# Tuning a minibinder against a bacterial thioredoxin

The target is a thiol reductase thioredoxin from Microbacteriaceae, possibly a single domain of the full protein.

Target sequence: MQLDLWTSAFCAPCAAARRAVADAARIVPGLDVVERDVASYPDDAEDLGIRSTPTIIVRRADGAEVFRSPGVPSRDQLLLAVAKAVD

The starting design, a 93-residue minibinder: SRRLKARILIFYLRNFLRTVYKEIAKRYGKEEADRVFTLEELEKVEKIEDEEEEFRKLVEIAKKVKNYPGLPPNMKKLAIEVYDETVKLLESN

Here is the predicted structure of the unmutated complex.
């Protein structure tokens, strides 16, 4: 399962999102975390419909999106999303 | 990776159930919260060494919680959602 964290420069809530994601990664071995800056990957952000930062997307190993949260989810919301992404 | 999903749900439930207890106690008093489950019961379950046994005991408490009518709507939705995930995992055996 993969977690994509979309961020931008001068994004005050992105620090909280990084911490929540880091906490989840520490609890869940095998969670692949990729952080992407919107300015560095603007075509990908547009294709995915990223309209604000932070945005967190959780995917199953087969690529299916099971969770998308604009803003900062709680750790509990994130853990439950990750549990759904486990086959 | 049934074990991975179980470990995630155990971690989630340990924290979620404490949050539920505190909310019931805040809204209706400690005596009402203890009628649903006690923190002592939860602490004993968390000390169970066998992971499958701990999981099954946590699911028993989760069932009481999802059936409790006094939960705030957001918390009740989460209680139902996590319980459904535990049942899916148990039935996949």
């Amino acid at each position: 399962m993969q977690l994509d964290l979309w961020t931008s420069a001068f994004c005050a809530p992105c620090a909280a999102a990084r911490r929540a994601v880091a906490d989840a990664a520490r609890i869940v071995p095998g969670l692949d975390v990729v952080e992407r800056d919107v300015a560095s990957y603007p075509d990908d952000a547009e294709d995915l419909g990223i309209r604000s930062t932070p945005t967190i997307i959780v995917r199953r190993a087969d690529g299916a999106e099971v969770f998308r949260s604009p803003g900062v989810p709680s750790r509990d919301q994130l853990l439950l999303a990750v549990a759904k992404a486990v086959d | 990776s049934r074990r991975l999903k179980a470990r995630i749900l155990i971690f989630y439930l340990r924290n979620f159930l404490r949050t539920v207890y505190k909310e019931i106690a805040k809204r209706y008093g400690k005596e009402e919260a203890d009628r649903v489950f006690t923190l002592e019961e939860l602490e004993k379950v968390e000390k169970i060494e066998d992971e499958e046994e701990e999981f099954r005991k946590l699911v028993e408490i989760a069932k009481k919680v999802k059936n409790y009518p006094g939960l705030p709507p957001n918390m009740k939705k989460l209680a139902i959602e996590v319980y459904d995930e535990t049942v899916k995992l148990l039935e996949s055996n």

The target's site combines a hydrophobic surface, including Ile27, Val28, Pro29, Leu79, Leu80, Ala83 and Val86, with charged residues such as Arg75, Asp76 and Lys84. The binder meets it with helices 1 and 5.

All structures and binding effects here are computed and would need confirming by experiment. Each mutant is made from the running best, initially the starting design, and compared with it.

## 1. Tyr12 to His, Asn15 to Asp

In binder helix 1, Tyr12 rests against target Asp76 and Leu80, while Asn15 grazes target Arg75 and Asp76. Against the target, these mutations make for a far worse predicted binder.

No reliable bound arrangement emerges. Histidine may cover Leu80 poorly, and aspartate may repel Asp76, but their effects cannot be separated.

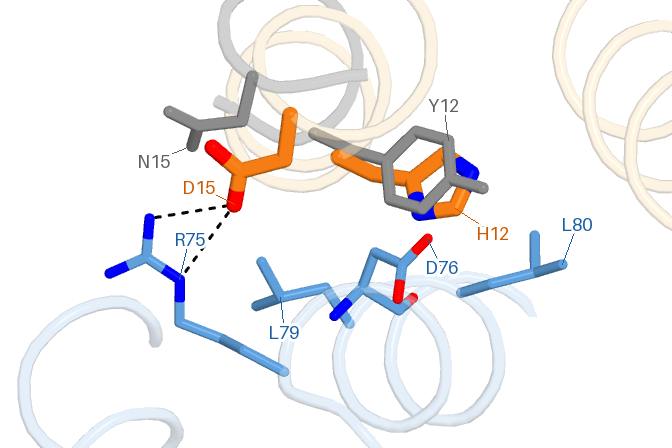
Tyr12 to His and Asn15 to Asp near target Arg75, Asp76, Leu79 and Leu80, with old side chains gray, new ones orange and target residues blue. These views use one predicted model apiece and draw its polar contacts as dashes; only those that persist from model to model count as bonds in the text.

## 2. Tyr12 to Arg, Val82 to Ile

The binder's Tyr12 and its helix 5 residue Val82 both touch target Leu80. Our model estimates that this pair greatly diminishes binding.

The binder's placement becomes uncertain. A charge beside Leu80 may be costly, or the larger isoleucine may crowd it.

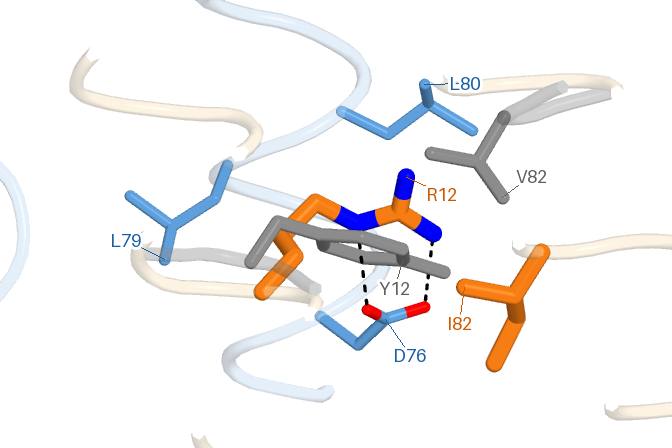
Tyr12 to Arg and Val82 to Ile near target Asp76, Leu79 and Leu80.

## 3. Lys5 to Ile, Asn15 to Arg

In helix 1, Lys5 lies against target Val86, and Asn15 sits beside target Arg75 and Asp76. The mutations leave the binder's predicted hold far looser.

The complex is too uncertain to read contacts from. Repulsion between the new arginine and target Arg75 is one possible cause.

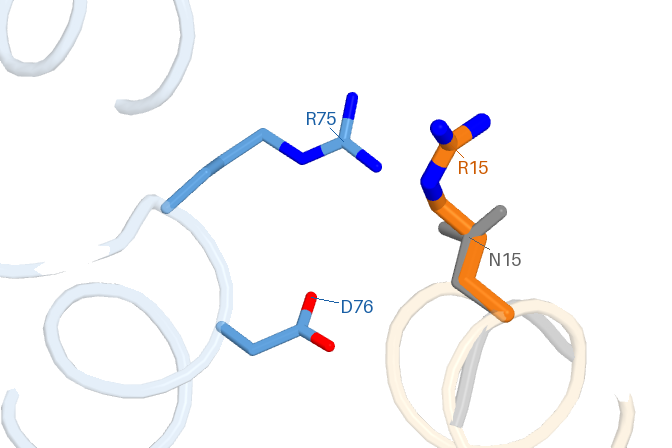
Asn15 to Arg, overlaid on the earlier design's pose, near target Arg75 and Asp76.

## 4. Glu85 to Phe

Binder Glu85, in helix 5, leans on target Lys84. This mutant's predicted engagement remains about steady, so it is not kept.

Phenylalanine also reaches target Leu80 and Ala83, and binder Lys5 gains a hydrogen bond to the target's backbone. However, binder Phe11 leaves target Leu79 and binder Glu81 leaves Leu80, so gains and losses may cancel.

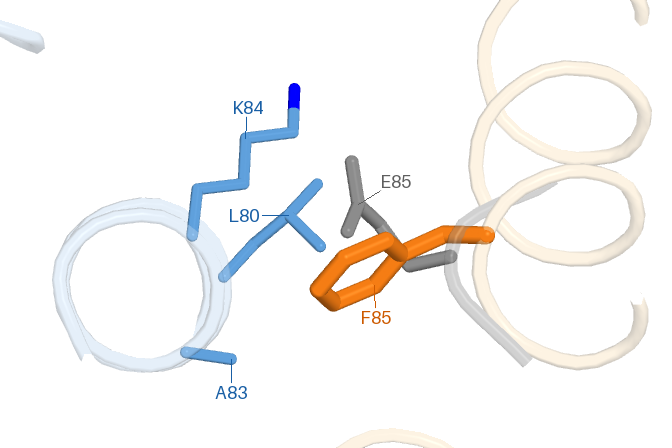
Glu85 to Phe near target Leu80, Ala83 and Lys84.

## 5. Tyr12 to Phe

This mutation removes the hydroxyl from the binder ring touching target Asp76 and Leu80. It makes for a better predicted binder, which becomes the running best.

The ring keeps both contacts, although binder Glu81 loses its salt bridge to target Lys84. Burying a hydroxyl means stripping away its water, so a purely nonpolar ring may suit this spot better.

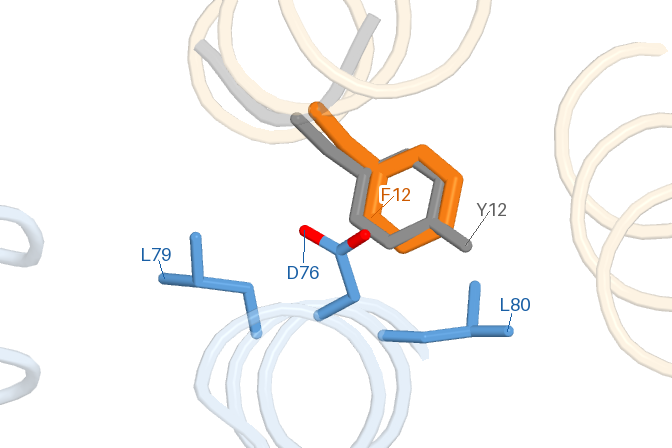
Tyr12 to Phe near target Asp76, Leu79 and Leu80.

## 6. Glu85 to Trp

Binder Glu85 now touches target Leu80 and Lys84. Our model estimates that tryptophan sharply diminishes binding.

No dependable complex is found. Since phenylalanine was tolerated in the starting design, the larger double ring may be the problem.

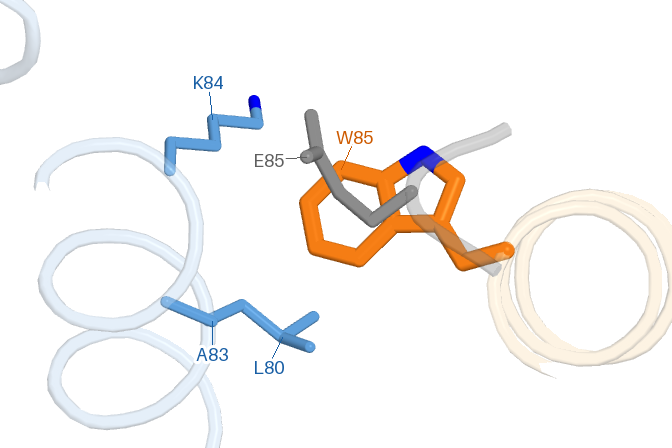
Glu85 to Trp near target Leu80, Ala83 and Lys84.

## 7. Ser1 to Tyr

Ser1, at the binder's tip, brushes target Val86 and Asp87. Tyrosine leaves the modelled hold much looser.

The new ring settles against Val86, so the contacts do not explain the drop.

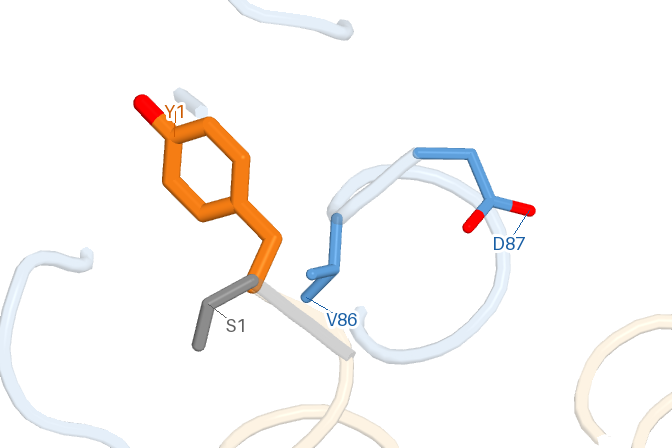
Ser1 to Tyr near target Val86 and Asp87.

## 8. Leu9 to Val, Glu85 to Trp

Leu9, in helix 1, covers target Ala83, while binder Glu85 meets target Leu80 and Lys84. This mutant's predicted engagement fades steeply.

Tryptophan touches Leu80, Ala83 and Lys84, but valine has no stable partner. Despite gains further along helix 1, binder Leu4 and Phe11 lose packing. The shorter valine may contribute, though tryptophan alone was already costly.

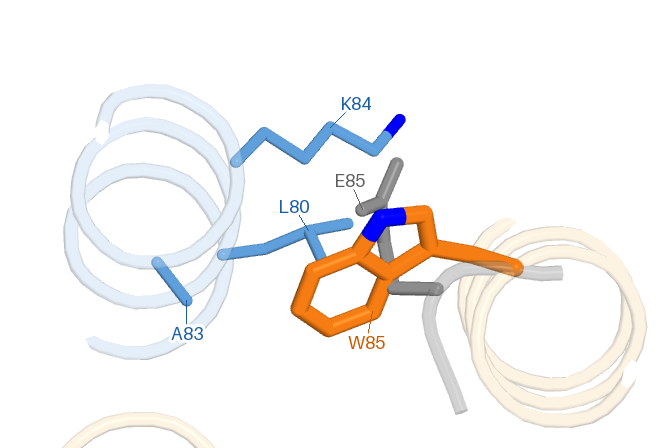
Glu85 to Trp beside target Leu80, Ala83 and Lys84.

## 9. Leu4 to Ala, Glu81 to Asn

Leu4, in helix 1, nestles against the target's loop residues Pro29 and Val86. Glu81, in helix 5, touches target Leu80. Together the mutations make for a far worse predicted binder.

The binder has no clear placement. Alanine is plausibly too short to span both loops, although the asparagine may share the blame.

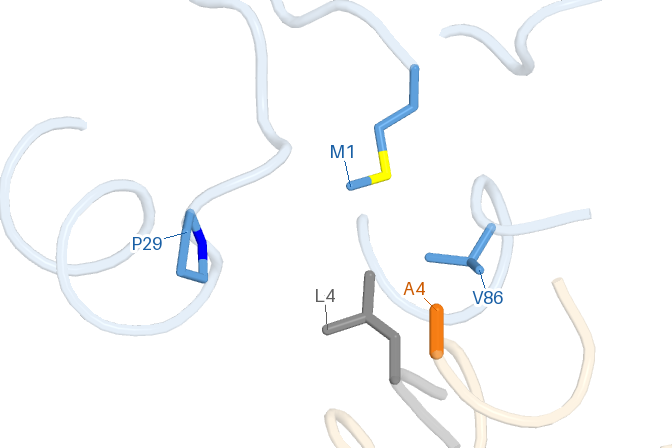
Leu4 to Ala near target Met1, Pro29 and Val86.

## 10. Phe11 to Leu, Val82 to Gly

Phe11, in helix 1, contacts target Ile27, Arg75 and Leu79, and binder Val82 contacts target Leu80. Our model estimates that the pair boosts binding, and both mutations carry forward.

Leucine retains only Ile27, glycine scarcely reaches Leu80, and binder Glu81 lets go of it. Meanwhile, target Asp76 gains hydrogen bonds from binder Asn15 and the backbone of binder Phe16, which also packs against it. Smaller side chains may let helix 1 settle closer to Asp76.

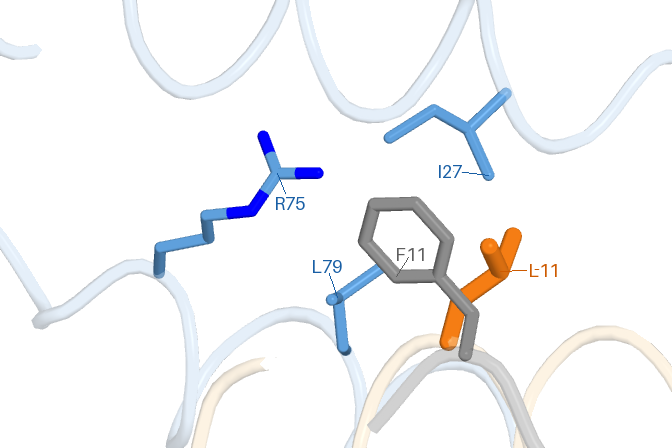
Phe11 to Leu near target Ile27, Arg75 and Leu79.

## 11. Ile8 to Val, Asn15 to Ser

In helix 1, Ile8 sits on target Val28 and Ala83, and Asn15 hydrogen-bonds to target Asp76. The mutations leave the predicted hold tighter, giving a new running best.

Valine keeps both contacts and adds the target's Val82, while serine bonds to target Arg75 as well as Asp76. Either compact side chain, or both, may improve the fit.

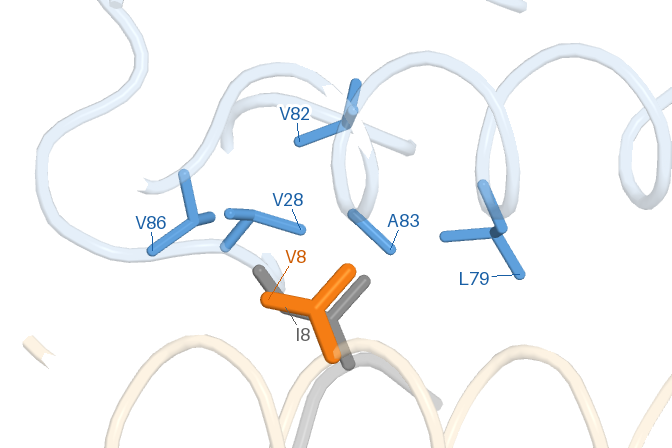
Ile8 to Val near target Val28, Leu79, Val82, Ala83 and Val86.

## 12. Lys5 to Leu, Thr19 to Tyr

Binder Lys5 lies along target Val86 and hydrogen-bonds to its backbone. Thr19, also in helix 1, bonds to target Asp76. This mutant's engagement is predicted to fade.

Leucine touches target Ala83 and Val86, but the hydrogen bond is gone. Tyrosine only skims Asp76, and binder Phe16 loses its backbone bond. The added packing may not repay these losses.

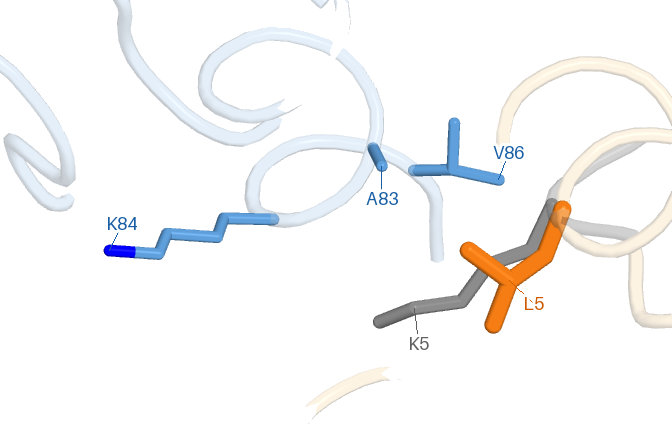
Lys5 to Leu near target Ala83, Lys84 and Val86.

## 13. Ser15 to Glu, Gly82 to Ala

Binder Ser15 bonds to target Arg75 and Asp76, while binder Gly82 hardly meets target Leu80. Our model estimates that these mutations strongly diminish binding.

Glutamate forms a salt bridge with Arg75 and alanine reaches Leu80, but binder Phe16 and Thr19 lose their hydrogen bonds to Asp76. Extra bulk or charge may push helix 1 out of position.

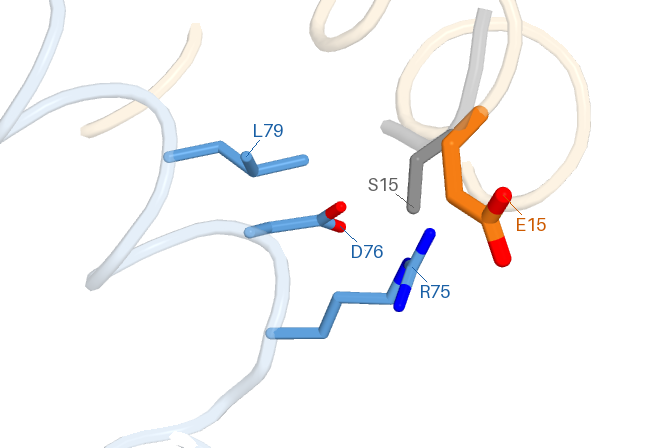
Ser15 to Glu near target Arg75, Asp76 and Leu79.

## 14. Ser15 to Asn, Leu78 to Asp

Binder Ser15 links target Arg75 and Asp76, and Leu78, in helix 5, lies across target Asp76, Gln77 and Leu80. The mutations leave the computed hold looser.

Both new residues make only glancing contacts, and binder Glu85 slips off Leu80. Lost hydrogen bonds, lost packing and a negative charge near Asp76 could all contribute.

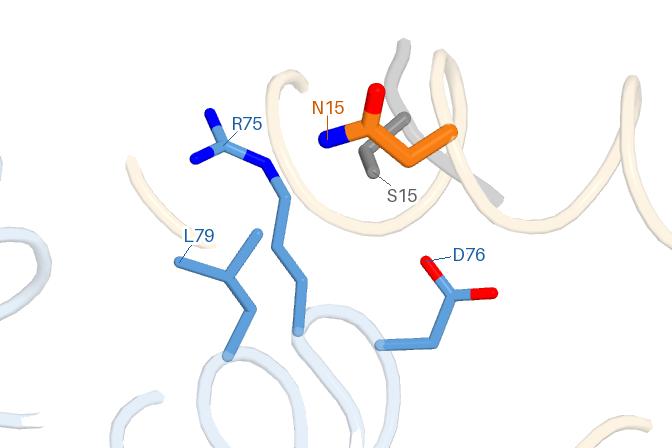
Ser15 to Asn near target Arg75, Asp76 and Leu79.

## 15. Thr19 to Asp, Asn74 to Asp

Binder Thr19 bonds to target Asp76, whereas Asn74, in helix 5, has no consistent target partner. Predicted engagement remains roughly steady, and the running best stands.

Binder Asp74 makes no lasting contact either, and Asp19 puts a like charge beside target Asp76. Binder Phe16 loses its backbone bond, and binder Leu78 leaves target Leu80. The contacts do not explain why this is tolerated.

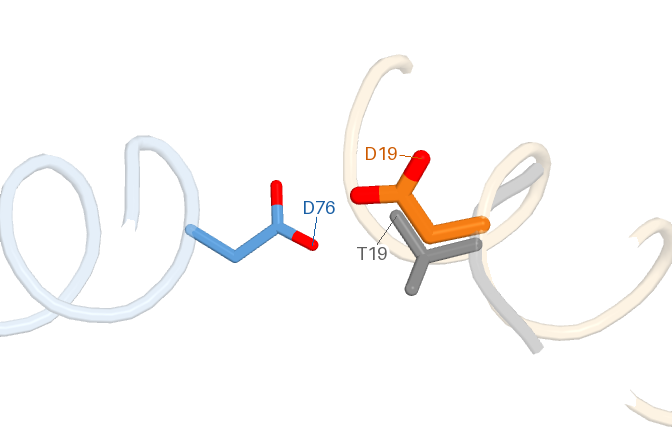
Thr19 to Asp near target Asp76.

## 16. Phe16 to His

Phe16, in helix 1, meets target Asp76 through packing and a backbone hydrogen bond. Histidine makes for an essentially unchanged predicted binder and is not kept.

It only grazes Asp76, suggesting that those contacts are dispensable.

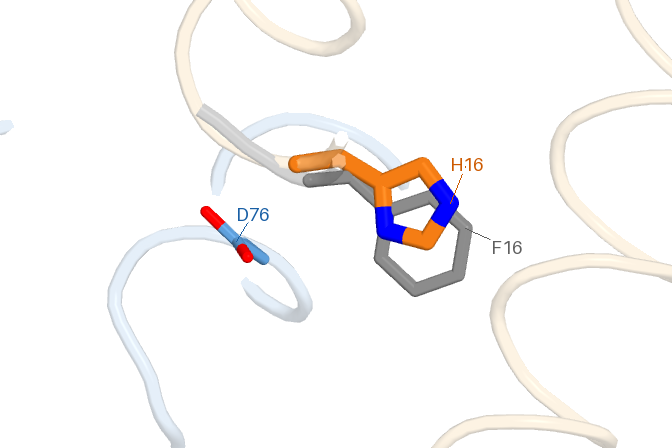
Phe16 to His near target Asp76.

## What this target wants from a binder

The overall best is mutant 11, which carries Ile8 to Val, Phe11 to Leu, Tyr12 to Phe, Asn15 to Ser and Val82 to Gly. It is predicted to bind far better than the start, with a confidently modelled interface.

Final sequence: SRRLKARVLILFLRSFLRTVYKEIAKRYGKEEADRVFTLEELEKVEKIEDEEEEFRKLVEIAKKVKNYPGLPPNMKKLAIEGYDETVKLLESN

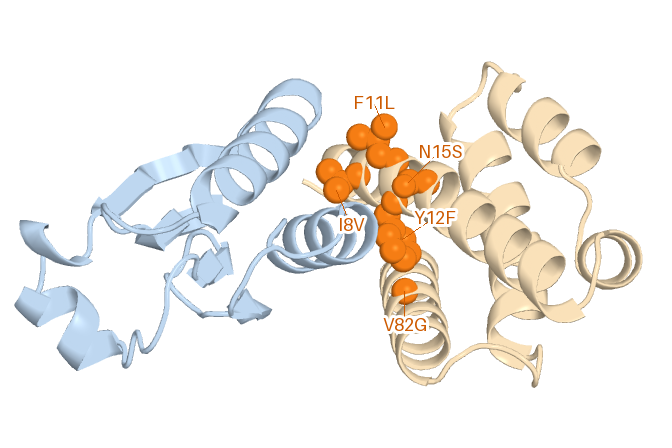
The final complex, with the target pale blue, the binder pale orange and side chains that differ from the start as orange spheres.

The predictions favor a nonpolar face on helix 1. Binder Leu4 spans target Pro29 and Val86, binder Val8 and Leu9 cover the area around target Ala83, and binder Phe12 lies on target Leu79 and Leu80. From helix 5, Leu78 and Glu85 also meet Leu80. Phenylalanine at binder position 12 is the only improvement isolated by a single mutation, since the smaller residues at 8, 11, 15 and 82 arrived in pairs.

Around that face, the predictions favor a small hydrogen-bonding serine at binder position 15, facing target Arg75 and Asp76, and a lysine at 5 that reaches the backbone of target Val86. Binder positions 16 and 19 appear more forgiving.

They argue against tryptophan at binder position 85 and tyrosine at 1. Paired mutations also caution against charge at 12, 15 or 78, histidine at 12, and shortening Leu4 or Leu9. At this site, a side chain that lets its neighbours fit seems to matter more than one that adds contacts of its own.